A tyrosine flanked by leucine and isoleucine side chains marks a largely helical patch on our target, an N-acetyltransferase family protein from Bacteroidota. Facing it is a 90-residue minibinder. All structures here are predicted, and every binding outcome is computed from them rather than measured.

Target: MRLEFKFATPEDLEQITCTYNAAIALGGITADTTAQSVNSRLIWYNQHIESQLPVWTIYCNKNYCGWMSLSAFYGRPAYLGCKEVSIYLNPEFYNQGIGTHALLELIKYAQAHNLHTLLAFIFSKNLNSIHLFAKLGFKPWGVLPEIADVKNYFENLEIWGLKL

Starting binder: MREEKINLIKQQIEIVERAMNADEEEREKLWREFMRLAVKLGKLLEDEEEQDEFGSLALAAAKAIYKHDVEALKEKREKLKEILEEVESQ

Folding the sequences together gives this model.
Amino acid sequence: MRLEFKFATPEDLEQITCTYNAAIALGGITADTTAQSVNSRLIWYNQHIESQLPVWTIYCNKNYCGWMSLSAFYGRPAYLGCKEVSIYLNPEFYNQGIGTHALLELIKYAQAHNLHTLLAFIFSKNLNSIHLFAKLGFKPWGVLPEIADVKNYFENLEIWGLKL
Amino acid sequence: MREEKINLIKQQIEIVERAMNADEEEREKLWREFMRLAVKLGKLLEDEEEQDEFGSLALAAAKAIYKHDVEALKEKREKLKEILEEVESQ
Repeated sequence: MRLEFKFATPEDLEQITCTYNAAIALGGITADTTAQSVNSRLIWYNQHIESQLPVWTIYCNKNYCGWMSLSAFYGRPAYLGCKEVSIYLNPEFYNQGIGTHALLELIKYAQAHNLHTLLAFIFSKNLNSIHLFAKLGFKPWGVLPEIADVKNYFENLEIWGLKL
Repeated sequence: MREEKINLIKQQIEIVERAMNADEEEREKLWREFMRLAVKLGKLLEDEEEQDEFGSLALAAAKAIYKHDVEALKEKREKLKEILEEVESQ
């Protein structure tokens, strides 16, 4: 298995949108509850350009498998060394070690750019993501109980942190 | 709002025209500026279907700028001019 991590370009936005919408359709992964439009994702991508925070595409044996990103946390000056991690794989690539290698690459980037803290915001029932982040040394730092209305129930948001 | 839309679309057309003869470094700046204008324009649209159509056109144009696909750039320029005429006639 050969993995490649490339900074996203305009050519990637449709694939990124499709991966995100697949996660929405599965449920229990992201706080968005309806499929996102190309325009919504164009706005999201432009925010990364303006903040100079990366979005990567992930390739497995030259096939696109998903994306990952670093986003601002909370937006206040004291938090600038702290970033939020997101990682999304197309479902056919789950449980193949791809997320582990991707997150390792992201951690390497964060260390090289003098970030001191990474955060992941994970629904309590998203056990696959919890397992992935825990495996990479993230620790549970907090729980926001029943803060997410996911249609059929209220979901907890867990805050997982890694000091770099 | 109408004058704002017209100004944004005119700027997008200008960017597409400049991109046809731009080097790689300039095209990196141009597709980013094009996308920023597209986000501003999308905020002025009230109809979700219109927003999606405009977003799709904007992404196609940004891809053409990035790849230096001059034929696609000519097509997107003409499409933007059609949209401009429609807005001007409102």

Each trial makes replacements in the binder and is compared with the working design, the best so far.

Q: Binder Lys63 touches target Pro10 and Glu11 and forms a salt bridge with Glu14, while Lys67 pairs with Glu11. Where does K63H+K67N stand in predicted binding?

A: Far behind, with no reliable placement on the target. Losing both positive charges beside two glutamates is a plausible cause.

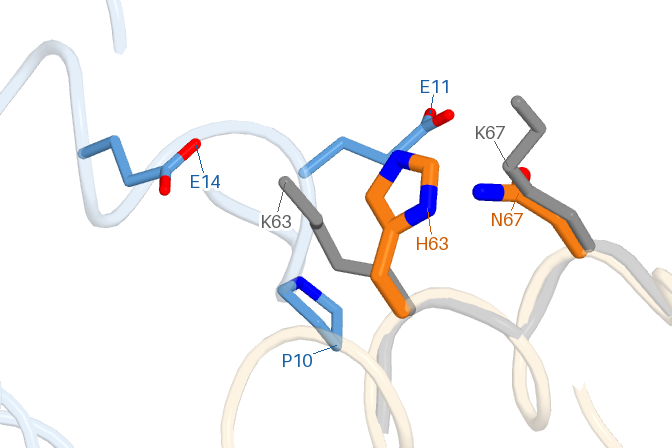
K63H+K67N overlaid on the earlier pose near Pro10, Glu11 and Glu14, with old side chains gray, new ones orange and target residues blue. Each close-up shows one of several predicted models, with close polar atoms joined by dashes; a bond that most other predictions lack is treated as absent in the text.

Q: Binder Met35 rests on target Tyr45, and Val39 on Leu42, Ile43 and Asn46. What is the expected effect of M35K+V39I?

A: Much weaker predicted binding, and an uncertain pose. Either a charge or extra bulk could disturb this mostly nonpolar patch.

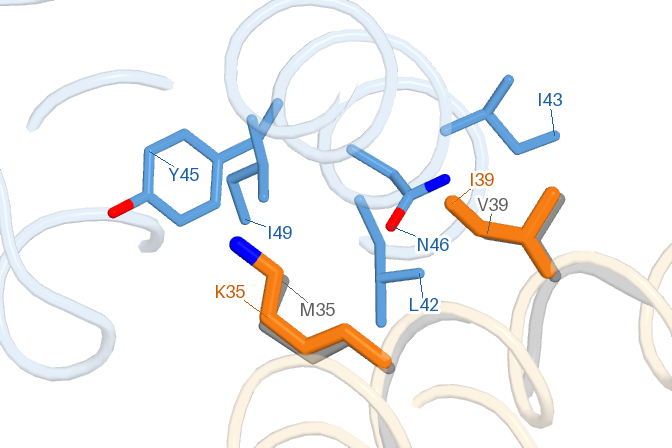
M35K+V39I overlaid on the earlier pose near Leu42, Ile43, Tyr45, Asn46 and Ile49.

Q: Binder Met35 meets target Tyr45, and Leu59 meets Pro10, Leu13, Glu14 and Val38. Does M35F+L59R improve the fit?

A: No, predicted binding worsens greatly, and no dependable pose emerges. Arginine may suit those nonpolar neighbours poorly, though the phenylalanine could also contribute.

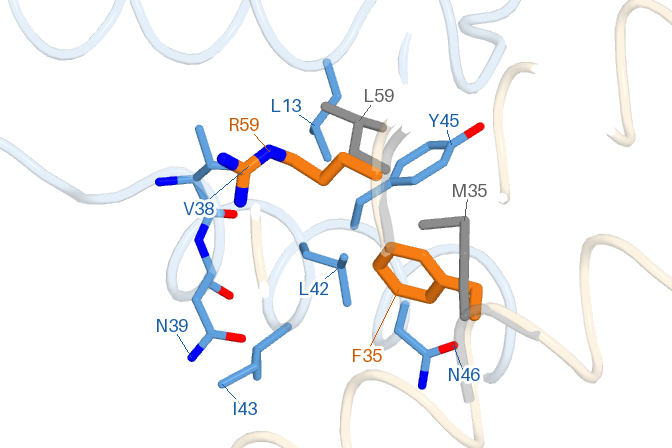
M35F+L59R overlaid on the earlier pose near Leu13, Val38, Leu42 and Tyr45.

Q: With those same Leu59 contacts at stake, is L59D alone better, worse or the same?

A: Far worse in prediction, with no trustworthy pose. Aspartate removes hydrophobic surface and brings a charge toward target Leu13 and Val38, which probably favor a nonpolar partner.

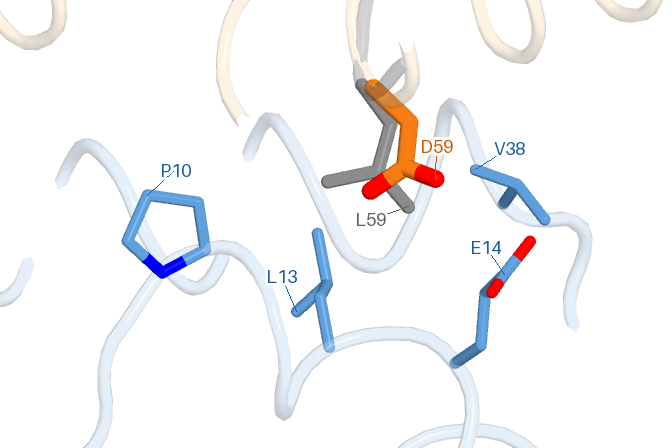
L59D overlaid on the earlier pose near Pro10, Leu13, Glu14 and Val38.

Q: Binder Val39 touches target Leu42, Ile43 and Asn46, while Tyr66 covers Thr9, Pro10 and Glu11. Does V39I+Y66F outperform the working design?

A: No, it is predicted to underperform badly, and its placement is uncertain. Both variants carrying V39I fare poorly, hinting at limited room, but neither isolates it.

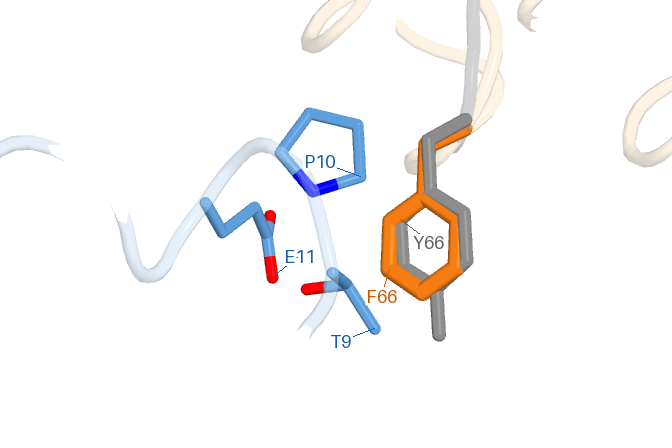
Y66F beside Thr9, Pro10 and Glu11.

Q: Binder Ala38 has no consistent target contact, and Lys67 forms a salt bridge with target Glu11. Does A38S+K67I enhance affinity?

A: No, predicted affinity falls, and the pose is unreliable. Isoleucine cannot pair with glutamate, while serine may weaken the binder's helix.

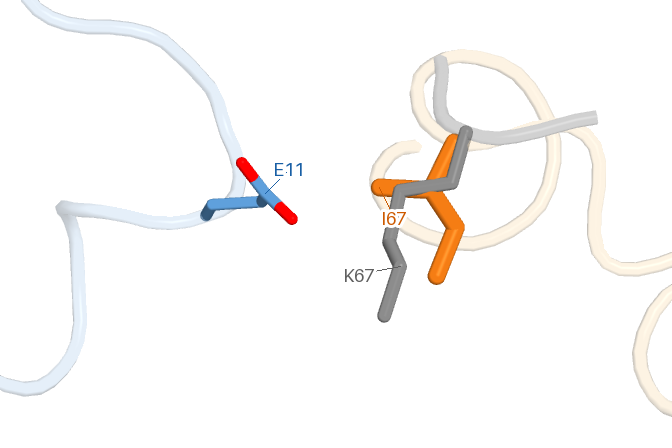
K67I beside Glu11.

Q: Binder Met35 contacts only target Tyr45. Where does M35I stand?

A: Far ahead in predicted binding, so it joins the working design. Ile35 reaches target Leu42, Tyr45, Asn46 and Ile49, although binder Trp31 loses Ile49. A compact, branched side chain apparently nests against this helix better than flexible methionine.

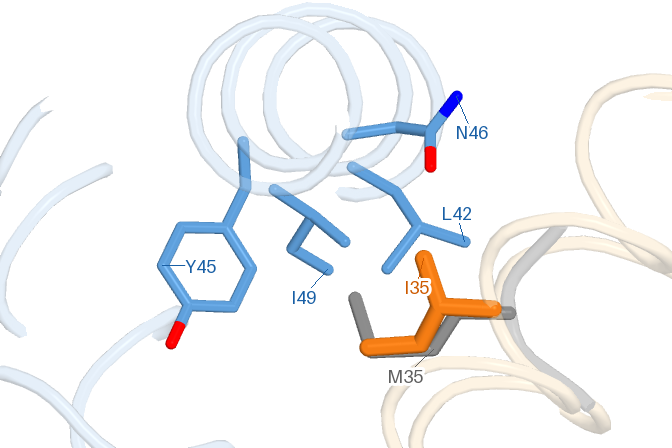
M35I beside Leu42, Tyr45, Asn46 and Ile49.

Q: Binder Asp52 hydrogen-bonds to target Ser37, and Lys63 touches Pro10 and Glu11 while pairing with Glu14. What should we expect from D52Q+K63N?

A: Weaker predicted binding. Gln52 keeps the Ser37 bond, and Asn63 retains Pro10 and Glu11, bonding to the latter's backbone. The Glu14 salt bridge disappears, however, which may explain the decline.

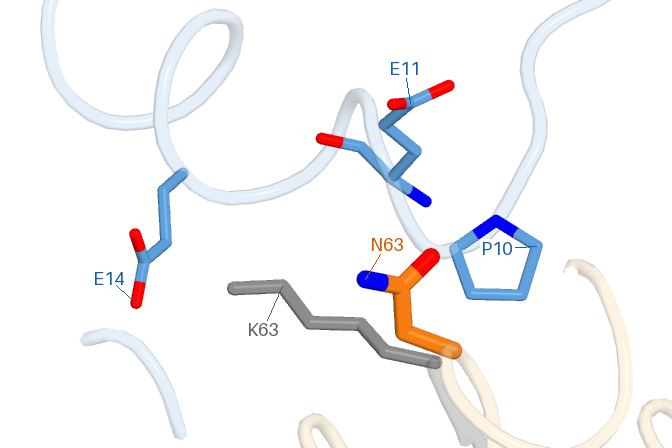
K63N beside Pro10, Glu11 and Glu14.

Q: Binder Trp31 lies against target Pro10 and Tyr45, and Leu59 against Pro10, Leu13, Glu14 and Val38. Does W31L+L59R improve complementarity?

A: No, modelled binding drops sharply, leaving no convincing pose. Position 59 again receives a charge, and shrinking the tryptophan may add to the cost.

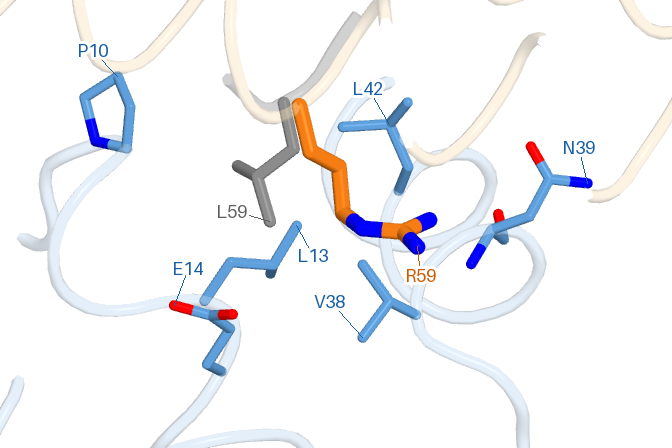
L59R overlaid on the earlier pose near Pro10, Leu13, Glu14, Val38, Asn39 and Leu42.

Q: Binder Trp31 spans target Pro10 and Tyr45, and Asp52 bonds to Ser37. Is W31I+D52L better, worse or the same?

A: Predicted to be far worse, with its position unresolved. Isoleucine offers less surface than tryptophan, and leucine's side chain cannot hydrogen-bond; either loss could matter.

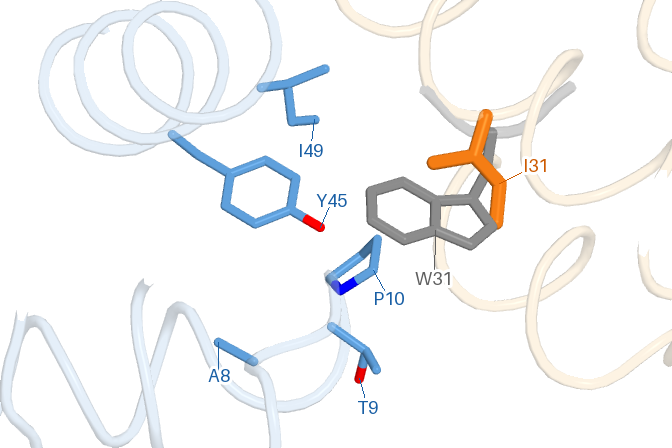
W31I beside Ala8, Thr9, Pro10, Tyr45 and Ile49.

Q: Binder Ile35 touches target Leu42, Tyr45, Asn46 and Ile49, and Lys67 now simply leans on Glu11. Does I35F+K67S beat the working design?

A: No, it trails in predicted binding. Phe35 keeps only Leu42 and Tyr45, and Ser67 just grazes Glu11. Binder Trp31 regains Ile49 and Arg36 forms a salt bridge with target Glu50, apparently without making up for the lost packing.

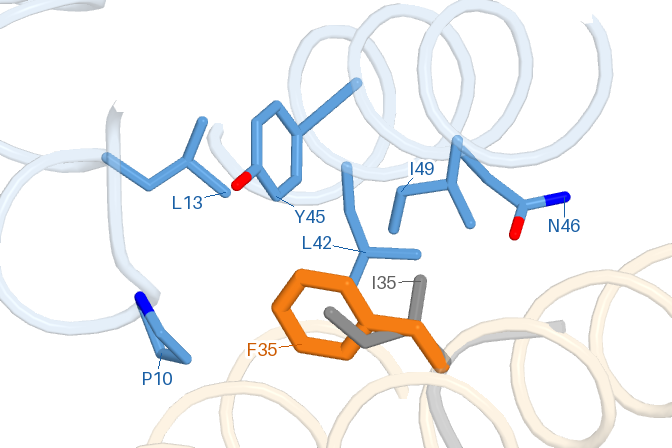
I35F beside Leu42, Tyr45, Asn46 and Ile49.

Q: Binder Gly55 brushes target Asn39 and Leu42, and Ser56 has no lasting contact. Does G55A+S56I enhance affinity?

A: Yes, predicted affinity rises, and both replacements stay. Ala55 meets target Val38 and Asn39, Ile56 also meets Val38, and binder Asp52 gains a bond to the Asn39 backbone. Together they probably fill spare space, and alanine may also steady the helix.

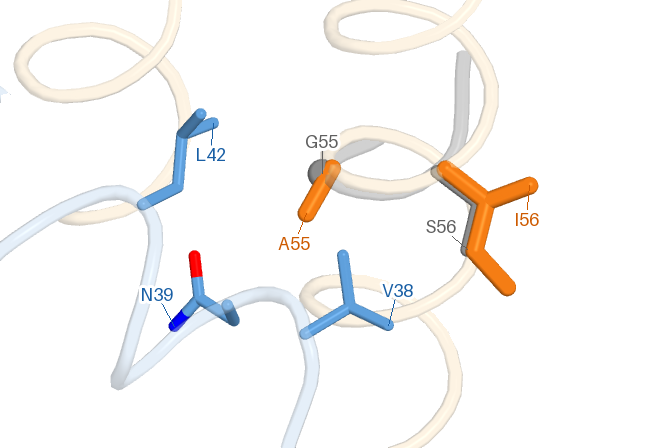
G55A+S56I beside Val38, Asn39 and Leu42.

Q: Binder Asp52 now bonds to target Ser37 and the Asn39 backbone. Where does D52N stand?

A: About level in predicted binding, so aspartate stays. Asn52 bonds to the backbone of Val38 and Asn39 instead, suggesting that hydrogen bonding here does not require a charge.

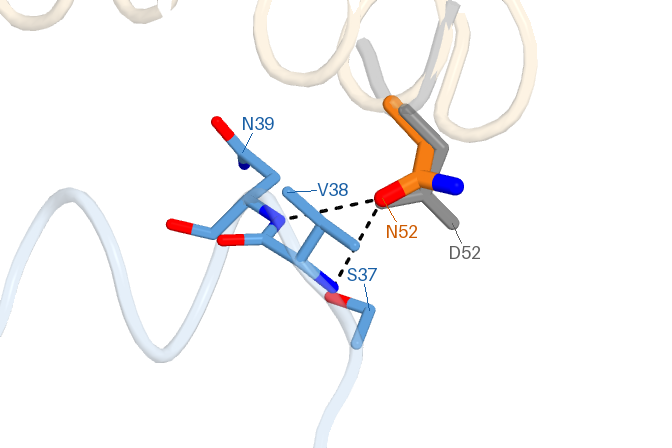
D52N beside Ser37, Val38 and Asn39.

Q: Binder Gln12 makes no regular target contact, and Asp52 holds target Ser37 and Asn39. What is the expected effect of Q12N+D52E?

A: Stronger predicted binding, and both are carried forward. Glu52 bonds to the backbone of target Val38 and Asn39 and rests against Val38, while binder Arg36 comes to touch target Glu50. Glutamate's longer reach may help. Asn12 stays off the interface, but its share is untested.

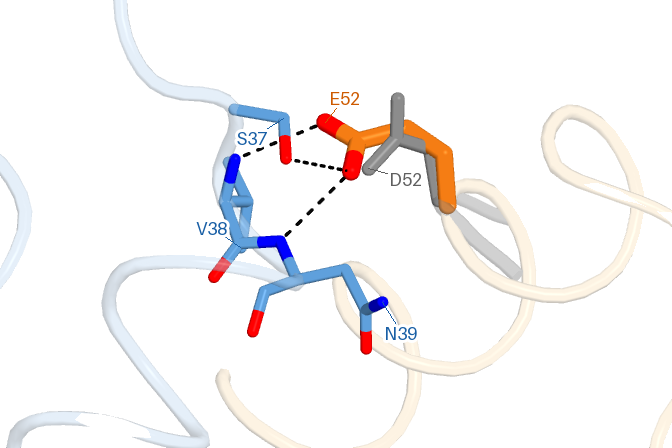
D52E beside Ser37, Val38 and Asn39.

Q: Binder Tyr66 covers target Thr9, Pro10 and Glu11. Does Y66W improve the fit?

A: No, predicted binding is essentially unchanged, and tyrosine remains. Tryptophan touches the same residues, so its larger ring seems to add nothing.

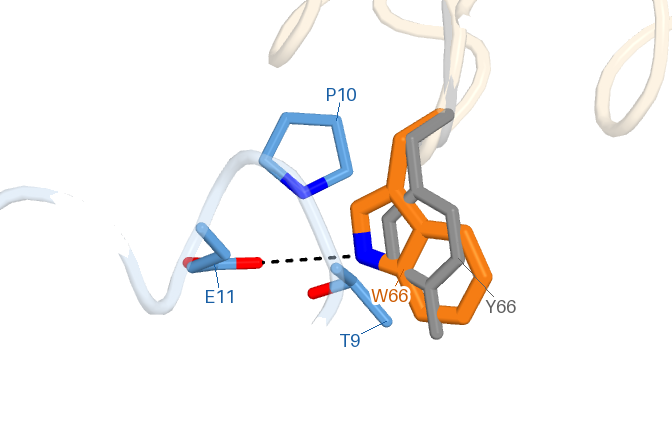
Y66W beside Thr9, Pro10 and Glu11.

Q: Binder Ala58 only skims target Leu42. Is A58N better, worse or the same?

A: Far worse in prediction. Asn58 finds no stable target contact, and binder Trp31 regains target Ile49. These contacts do not explain so large a drop; asparagine may crowd the interface or weaken its own helix.

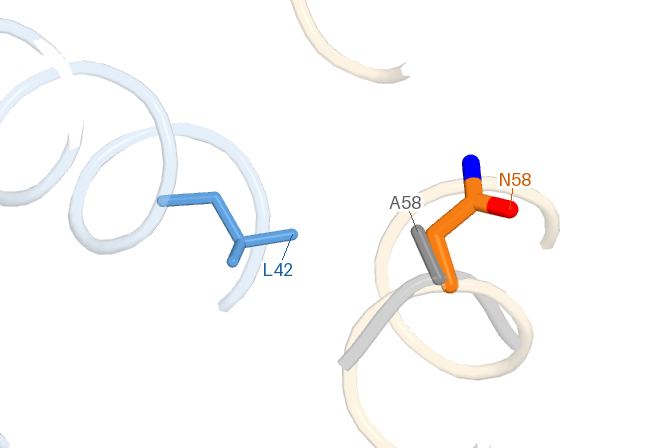
A58N beside Leu42.

Q: Binder Leu59 now rests on target Leu13, and Tyr66 on Thr9, Pro10 and Glu11. Does L59I+Y66Q outperform the working design?

A: No, it is predicted to underperform. Ile59 touches Pro10 as well as Leu13, but Gln66 keeps only Thr9. Elsewhere, binder Ile35 trades Tyr45 for Pro10, Arg36 loses Glu50 and Ala55 loses Val38. The missing ring, the altered branching or both may shift the binder.

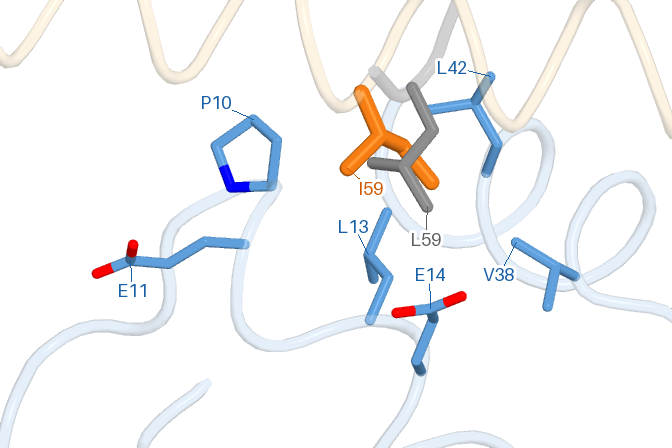
L59I beside Pro10, Glu11, Leu13, Glu14, Val38 and Leu42.

The best design overall carries Q12N+M35I+D52E+G55A+S56I. Its modelled interface is confident, and its predicted binding is far better than that of the starting design.

Final binder: MREEKINLIKQNIEIVERAMNADEEEREKLWREFIRLAVKLGKLLEDEEEQEEFAILALAAAKAIYKHDVEALKEKREKLKEILEEVESQ

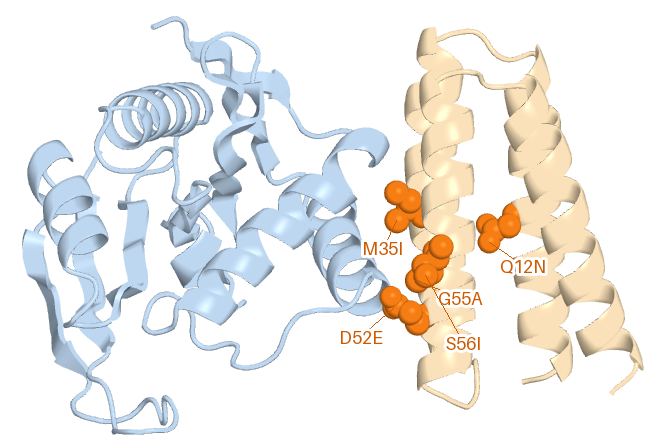
The final complex, with the target pale blue, the binder pale orange and side chains that differ from the start as orange spheres.

What does this target want? On the binder's second helix, the predictions favor isoleucine at 35 against target Leu42, Tyr45, Asn46 and Ile49, the clearest single gain. Binder Trp31 and Val39 flank it, reaching target Pro10 and Ile43 respectively.

On the third helix, they favor a hydrogen-bonding side chain at 52, with glutamate in the best design, and nonpolar Ala55 and Ile56 around target Val38. They also favor alanine at 58, leucine at 59 against target Leu13, tyrosine or tryptophan at 66 over Pro10, and lysines at 63 and 67 beside Glu11 and Glu14.

The clearest things to avoid are aspartate at 59 and asparagine at 58. The predictions also discourage arginine at 59, lysine or phenylalanine at 35, shrinking Trp31, enlarging Val39 and removing either lysine, although those warnings come only from paired replacements.